Reshaping a nanobody against a DUF7660 protein

The target is a DUF7660 domain-containing protein from Nonomuraea glycinis, and the sequence here may be just one domain of it. The binding site is mostly helical, with a patch of aromatic and other hydrophobic side chains bordered by polar and acidic ones. The binder is a 126-residue nanobody.

Target sequence: MDLVTDTERIVTREDLANFVAALAAAADSPEVDEWENNNLPRFLDGLSGWLYGMRGYFVNQGLNEPEQPSWKLVGEMLAAATLYE

Starting nanobody: QVQLVESGGGPVEAGGSLRLSCAASGRTSGIFYMAWFRQAPGKEREFLSVLFRIPGSTSIADSVKGRFTMSRDPAKITVYLQMNGLKPEDTAVYYCAARRDPFSDGIPPPDEYDDWGQGTQVTVSS

Folding the sequences together gives this model.
């Protein structure tokens, strides 16, 4: 299950594409039942909620919220969208 | 509810090493923080380390930096605490804790964790 939250290795656009493909495979498998947000409306709602509040999560790590998203940040928010309710 | 089960504690000689594990089960999908604390007899719980589930980064307390390292199993919600160079003052009950809400003011203090394990005893002899 937690492989879809392993975003540390995302650096390039291709890394992100591979990560998203893994999310799609997980969504099409029994693994999706372990997601908090396992359908499109809930996933989009989770993504929206994360985008509104994610600054605090960066600050807790000692980081600043970036002005522009990296490929890694896009992967992180997609991973969060599967879990954040 | 989430159940947290610590393991890997026990007696060890000074200078030795132990690796603690914390396995989470139950409704784990919403967990964003997993942390290690310890409590020596007659003292308050002491923060040791925290893992941020996304992206998997960790922060570790200055008091144990260089000796303790936190990590996770990338395939499941299990975190580890590797303890090297153990000293008698490391004797304590070690606890794993989990928190769902990612959006807190700073790293969560003990009263902001939702679930706690029962603890595992580490006893370091001189």

Residues are numbered sequentially along each chain, not by an antibody scheme. At the outset, all three of the nanobody's CDR loops meet a surface built around the target's Trp50, Tyr57 and Tyr84. Every structure and outcome below is a computer prediction, not a lab measurement. Each variant is made from, and compared with, the best design so far, called the reference.

1. F103W enlarges a CDR3 phenylalanine that rests on the target's Trp50, Gly53, Met54, Tyr57 and Tyr84. For this variant, predicted binding stays about the same, and the reference is unchanged. Tryptophan covers the same patch and adds a hydrogen bond to Tyr84, while the binder's Tyr33 and Ser104 lose side-chain hydrogen bonds to the target's Asn60. The patch seems to accept either ring, with gains and losses perhaps cancelling.

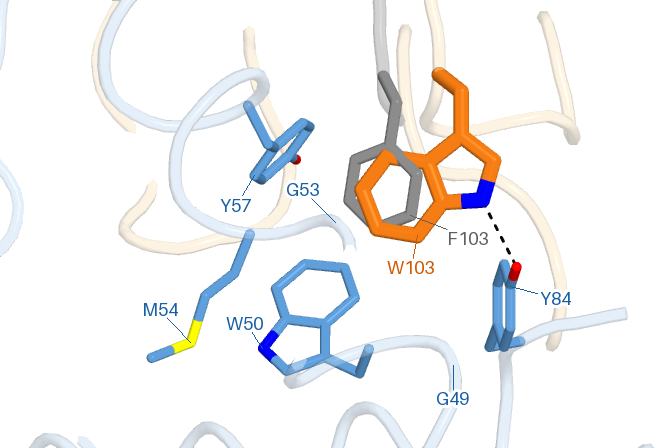
F103W beside the target's Trp50, Tyr57 and Tyr84, with the old side chain in gray, the new one in orange and target residues in blue. Dashes in these pictures mark polar contacts in a single prediction; the text goes by what most predictions agree on, which may be fewer bonds.

2. F103D puts an acid on that same patch, and I107Y replaces a CDR3 isoleucine that only grazes the target's Asn60. Once both are introduced, the modelled interaction weakens, so neither is kept. The model cannot place this variant reliably. Burying a carboxylate among hydrophobic side chains is a plausible cause, though the tyrosine may contribute.

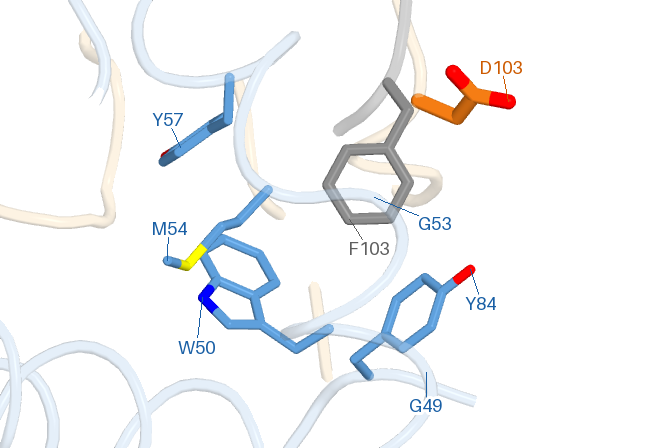
F103D laid onto the reference's pose, near the target's Trp50, Met54, Tyr57 and Tyr84.

3. R53G removes a CDR2 arginine that forms a salt bridge with the target's Asp2, leans on Leu83 and hydrogen-bonds to Tyr57 through its backbone. According to the prediction, this variant binds about as well as the reference, which stays in place. Glycine keeps the bond to Tyr57 and adds a backbone pairing with the target's Thr5. The salt bridge appears dispensable here, perhaps because the main chain compensates.

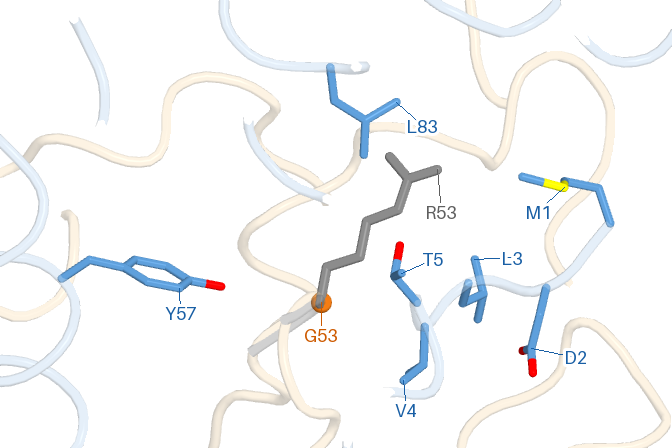
R53G with the target's Asp2, Thr5, Tyr57 and Leu83.

4. P102Y replaces a CDR3 proline nestled against the target's Trp50, Tyr57 and Tyr84. For this variant, predicted binding deteriorates sharply, and the mutation is dropped. No dependable pose emerges. Proline is compact and restrains the backbone, so tyrosine may both crowd the target's rings and loosen the loop.

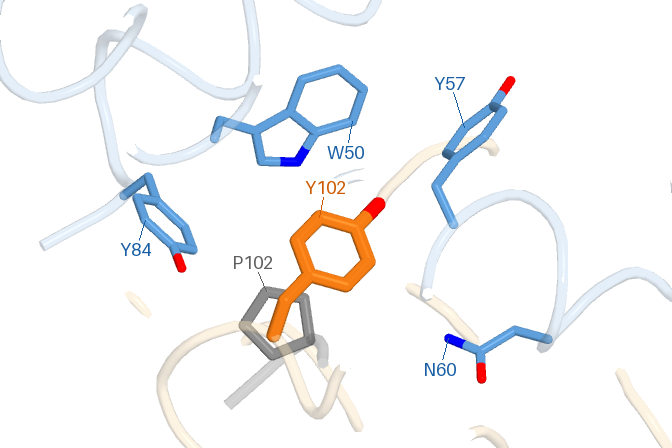
P102Y among the target's Trp50, Tyr57, Asn60 and Tyr84.

5. P102W swaps the same proline, with the same aromatic neighbors, for tryptophan. Once it is introduced, the computed interaction weakens greatly, and proline stays. The binder's placement is again uncertain. An aromatic surface does not always welcome another aromatic, and this spot probably lacks the room.

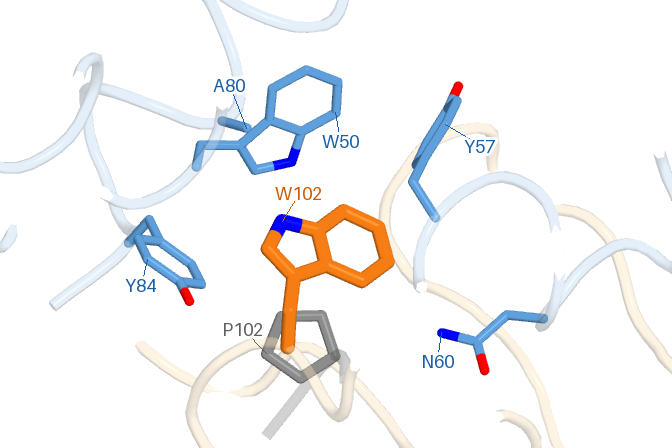
P102W among the target's Trp50, Tyr57, Ala80 and Tyr84.

6. S57I replaces a CDR2 serine that hydrogen-bonds to the target's Gln61, while D105A removes a CDR3 aspartate that just brushes Asn60. The prediction has this variant binding better than the reference, and both mutations are carried forward. The binder's Ile57 lies against the target's Glu8, and its Pro55 gains backbone hydrogen bonds with Thr7 and Glu8, although its Phe32 and Arg53 lose theirs to the target's Tyr57. Ala105 remains peripheral. A resettled CDR2 could explain the gain, as could one less negative charge facing an acidic target; the two mutations cannot be separated.

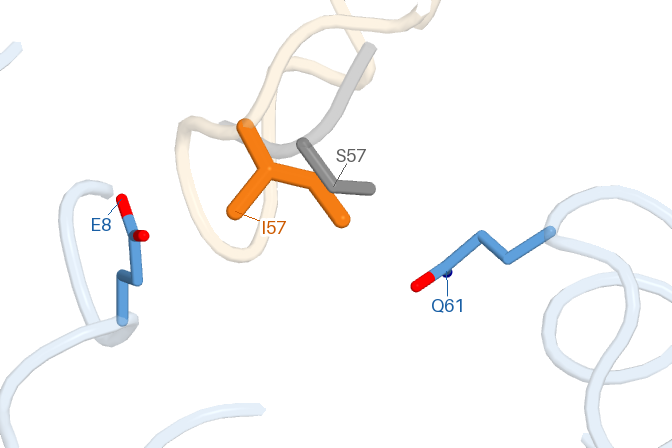
S57I near the target's Glu8 and Gln61.

7. P55G replaces that CDR2 proline, which now pairs with the backbone of the target's Thr7 and Glu8 and also touches Glu76. For this variant, predicted binding improves, making it the new reference. Glycine hardly touches the target, and the binder's Ile57 leaves Glu8. However, the binder's Ile54 gains packing on the target's Val4 and Trp50, and its Arg53 recovers the backbone bond to Tyr57. A small, flexible residue probably lets its neighbors seat more snugly.

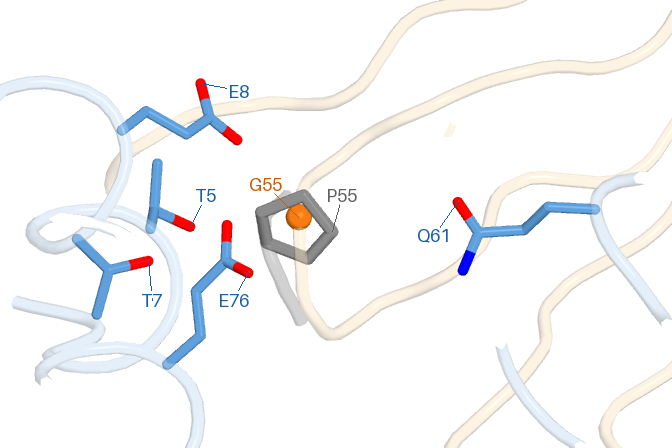
P55G beside the target's Thr7, Glu8 and Glu76.

8. F32S and F103L remove aromatic rings from CDR1 and CDR3. The binder's Phe32 sits on the target's Trp50, Leu83 and Tyr84, and its Phe103 covers the adjoining patch around Met54 and Tyr57. Once both mutations are in, the modelled interaction is much weaker, and the pair is discarded. The model finds no convincing arrangement. Too much hydrophobic coverage has probably gone, though each mutation's share is unknown.

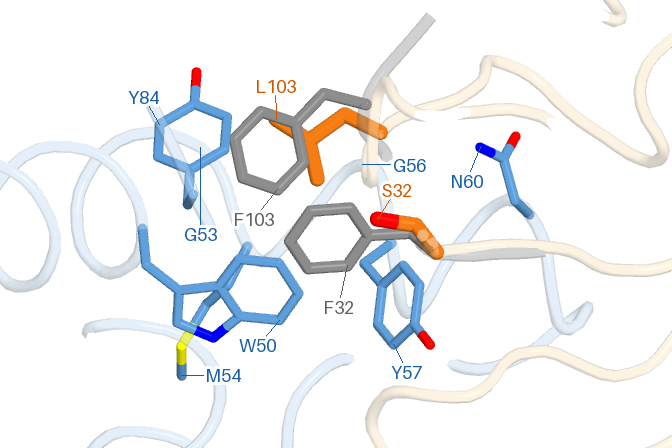
F32S and F103L laid onto the reference's pose, with the target's Trp50, Met54, Tyr57 and Tyr84.

9. F52H changes a CDR2 phenylalanine lying across the target's Tyr57, Asn60 and Gln61. According to the prediction, this variant binds far worse than the reference, so phenylalanine is retained. Histidine still reaches Tyr57 and Gln61 but misses Asn60, and the binder's Tyr33, Arg53 and Pro102 all lose contacts with Tyr57. The smaller, more polar ring seems to unsettle the whole cluster around that target tyrosine.

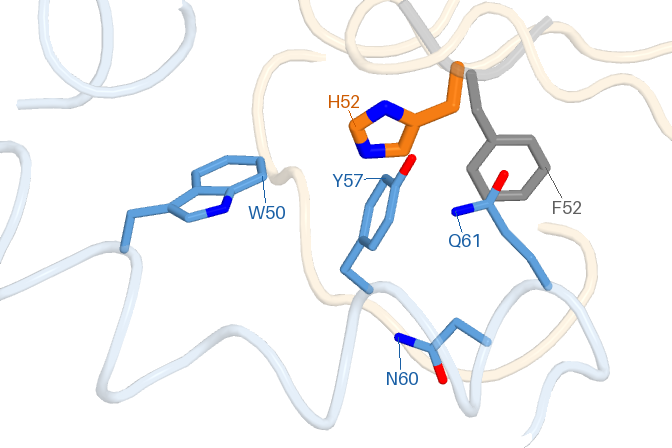
F52H against the target's Tyr57, Asn60 and Gln61.

10. I54T alters a CDR2 isoleucine tucked among the target's Val4, Trp50, Tyr57, Glu76, Ala79 and Ala80, with a backbone hydrogen bond to Tyr57. For this variant, computed binding falls steeply, and the reference stands. There is no trustworthy pose to inspect. Threonine is branched like isoleucine but shorter and polar, so it likely underfills this largely hydrophobic pocket and brings a hydroxyl that is costly to bury.

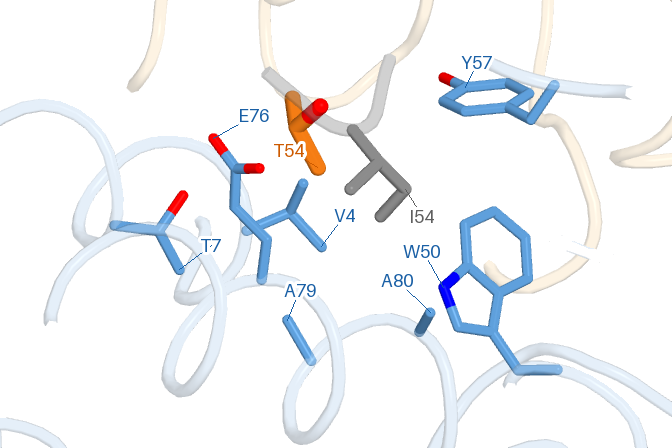
I54T laid onto the reference's pose, with the target's Val4, Trp50, Tyr57, Ala79 and Ala80.

11. R53Y and G55K change both neighbors of the binder's Ile54. Arg53 contacts the target's Asp2, Val4 and Tyr57, while Gly55 skims Glu8 and Glu76. Once the two are introduced, the predicted interaction weakens drastically, and both are dropped. The complex is left poorly defined. Lysine might seem a match for the nearby glutamates, but extra bulk on either side could keep Ile54 out of its pocket.

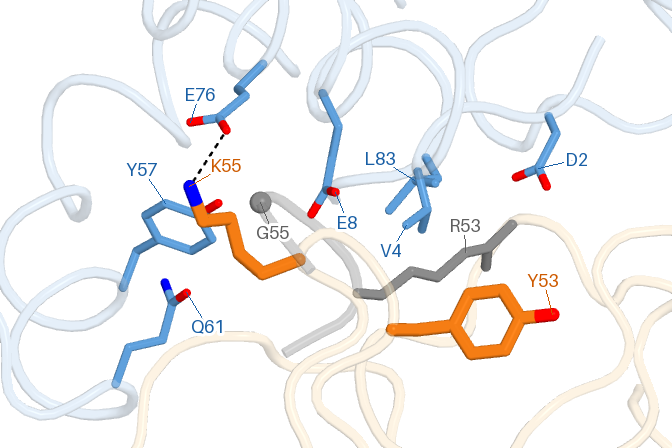
R53Y and G55K near the target's Asp2, Val4, Glu8 and Glu76.

12. F32L, on its own, replaces the CDR1 ring that sits on the target's Trp50, Leu83 and Tyr84. The model expects this variant to bind far worse than the reference, and it is set aside. No reliable pose results. Leucine is still hydrophobic, which suggests that this position needs the breadth and flat face of a ring. That would also fit the earlier variant containing F32S.

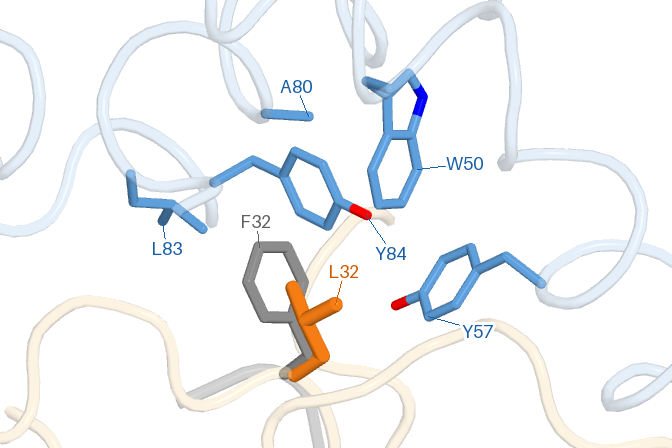
F32L beside the target's Trp50, Leu83 and Tyr84.

13. Y33M and F52V both change binder rings that lean on the target's Tyr57. Tyr33 also hydrogen-bonds to the target's Asn60, and Phe52 touches Asn60 and Gln61. For this variant, predicted binding deteriorates severely, and neither mutation survives. Methionine packs on Asn60 and valine only grazes it, with neither holding Tyr57. The binder's Arg53 and Pro102 lose Tyr57 too, as they do with F52H. Weakened packing around that tyrosine is the likely cause, though the blame cannot be divided.

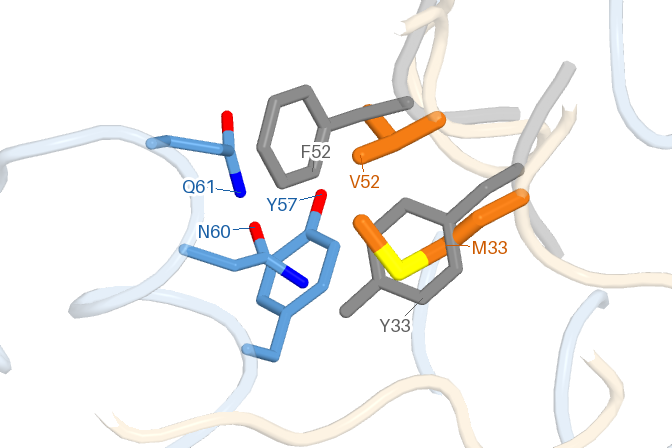
Y33M and F52V with the target's Tyr57, Asn60 and Gln61.

14. G55N adds a modest polar side chain where the binder's glycine passes lightly by the target's Glu8 and Glu76. Once it is introduced, the computed interaction becomes far weaker, so glycine remains. The model cannot settle on a placement. Proline and glycine both allow a defined complex here, whereas the asparagine and lysine variants do not, so a protruding side chain may crowd the target or distort the turn.

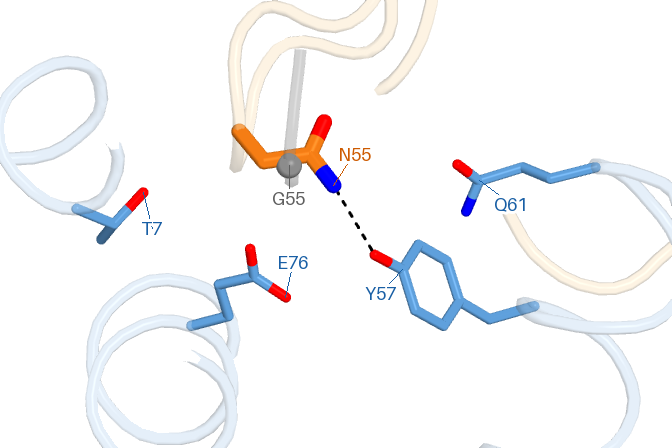
G55N near the target's Thr7, Gln61 and Glu76.

15. F52N and I54V shrink the CDR2 ring on the target's Tyr57, Asn60 and Gln61 and the isoleucine in the pocket by Ala79 and Ala80. According to the prediction, the pair binds much worse than the reference, and it is not kept. Its pose is unresolved. Less nonpolar packing at both spots would fit the earlier results, but valine's effect alone remains unknown.

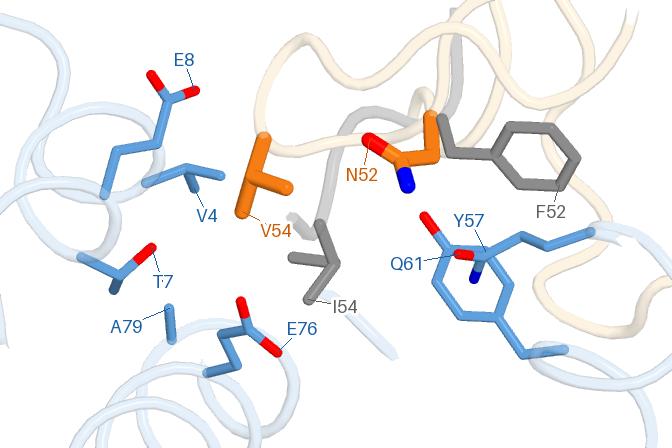
F52N and I54V laid onto the reference's pose, with the target's Val4, Tyr57, Gln61 and Ala79.

16. P102F returns to the CDR3 proline, which touches the target's Trp50, Tyr57 and Tyr84 and now has a backbone hydrogen bond to Asn60. For this variant, modelled binding drops sharply, and the reference holds. No credible pose is found. Phenylalanine fares like tyrosine and tryptophan despite lacking their polar groups, which points to bulk or the loss of proline's backbone restraint.

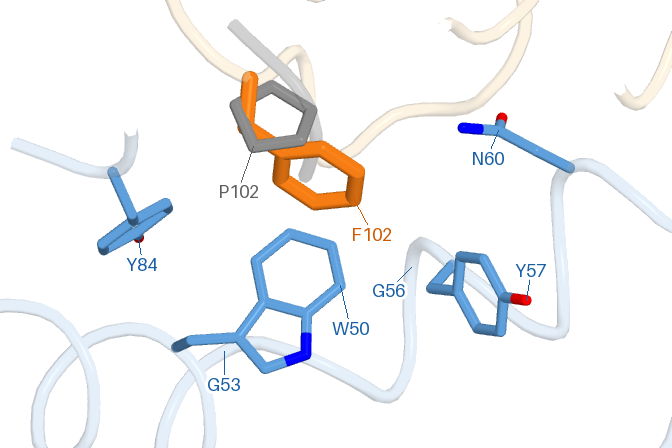
P102F among the target's Trp50, Tyr57, Asn60 and Tyr84.

17. F52H and R53G are combined in CDR2, replacing the ring on the target's Tyr57, Asn60 and Gln61 and the arginine that reaches Asp2 and Val4. Once both are present, the predicted interaction weakens greatly, and the pair is rejected. The binder has no well-defined position. F52H alone is already very costly, while R53G is roughly neutral in the starting design, so histidine is the likelier cause.

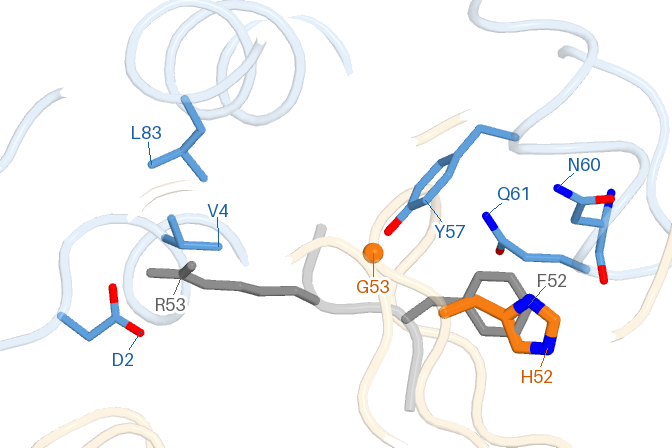
F52H and R53G laid onto the reference's pose, with the target's Asp2, Val4, Tyr57 and Gln61.

18. I31F changes a CDR1 isoleucine that has no consistent contact with the target. According to the prediction, this variant binds better than the reference and takes its place. Phenylalanine makes no lasting contact either. The binder's Ser29 gains packing on the target's Glu36, and its Pro102 loses the backbone bond to Asn60. These shifts do not really explain the gain; an indirect effect on the shape of CDR1 is one possibility.

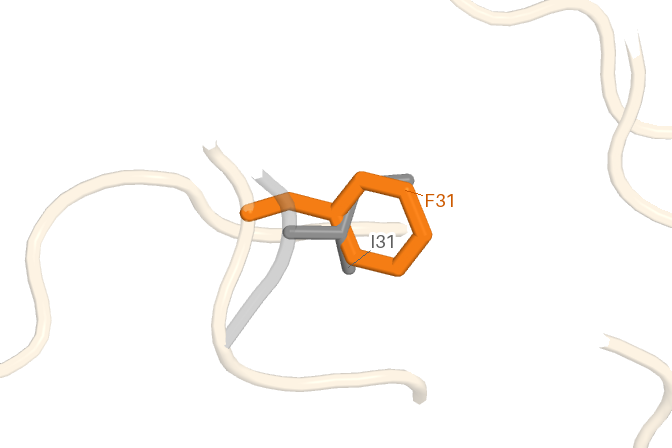
I31F, with no target residue close enough to be drawn.

19. Y33F removes the hydroxyl from a CDR1 tyrosine that rests on the target's Tyr57 and hydrogen-bonds to Asn60. S104E adds an acid in CDR3, where serine's backbone also bonds to Asn60. For this variant, predicted binding deteriorates, and the reference is kept. Phe33 packs on both target residues without the hydrogen bond, and Glu104 preserves the backbone link. The lost bond or the added negative charge could be responsible, although F103W loses the same bond at no net cost.

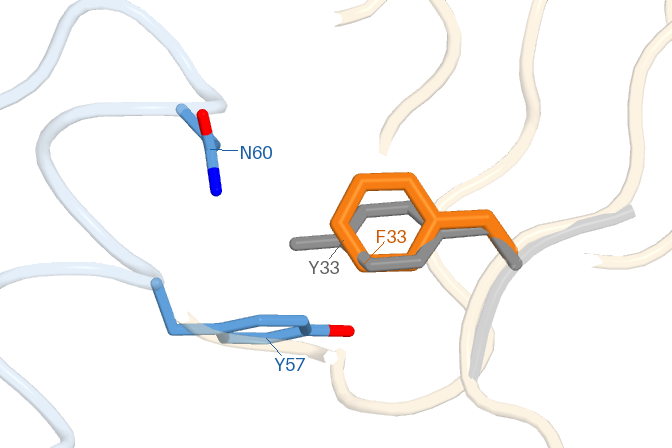
Y33F beside the target's Tyr57 and Asn60.

The best design overall is variant 18, which carries I31F, P55G, S57I and D105A. It is predicted to bind far better than the starting nanobody, and its interface is modelled with confidence.

Final nanobody: QVQLVESGGGPVEAGGSLRLSCAASGRTSGFFYMAWFRQAPGKEREFLSVLFRIGGITSIADSVKGRFTMSRDPAKITVYLQMNGLKPEDTAVYYCAARRDPFSAGIPPPDEYDDWGQGTQVTVSS

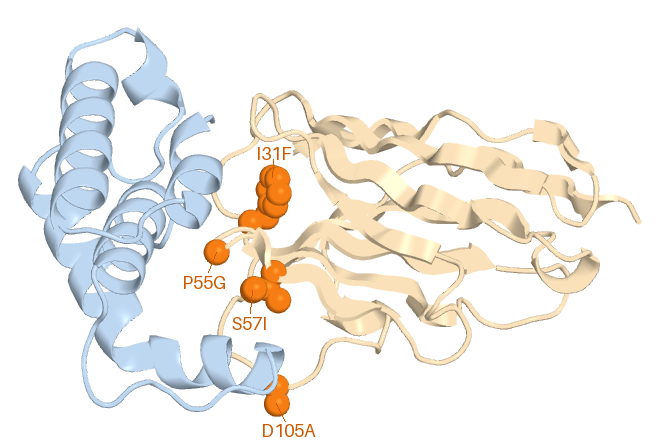
The whole final complex, with the target in pale blue, the binder in pale orange and the side chains that differ from the start as orange spheres.

The predictions favor a binder that fits closely around the target's Trp50, Tyr57 and Tyr84. On the nanobody, that means phenylalanine at 32 and 52, a compact proline at 102, and a broad aromatic at 103, where phenylalanine and tryptophan perform similarly. Isoleucine at 54 fills the pocket by the target's Val4, Ala79 and Ala80, and does best with glycine following it at 55. The binder's Tyr33 joins the packing on Tyr57 and hydrogen-bonds to Asn60, though it is never changed alone.

Around this core, the final model pairs the binder's Arg27 with the target's Glu36 and its framework Arg72 with Glu8, while the arginine side chain at 53 looks less essential. The predictions also favor phenylalanine at 31, and Ile57 together with Ala105, even though these make little direct contact in the final complex. They disfavor large rings at 102, protruding side chains at 55, and smaller or more polar replacements at 32, 52 and 54. Both variants that add an acid to CDR3 also fare worse, although each carries a second mutation.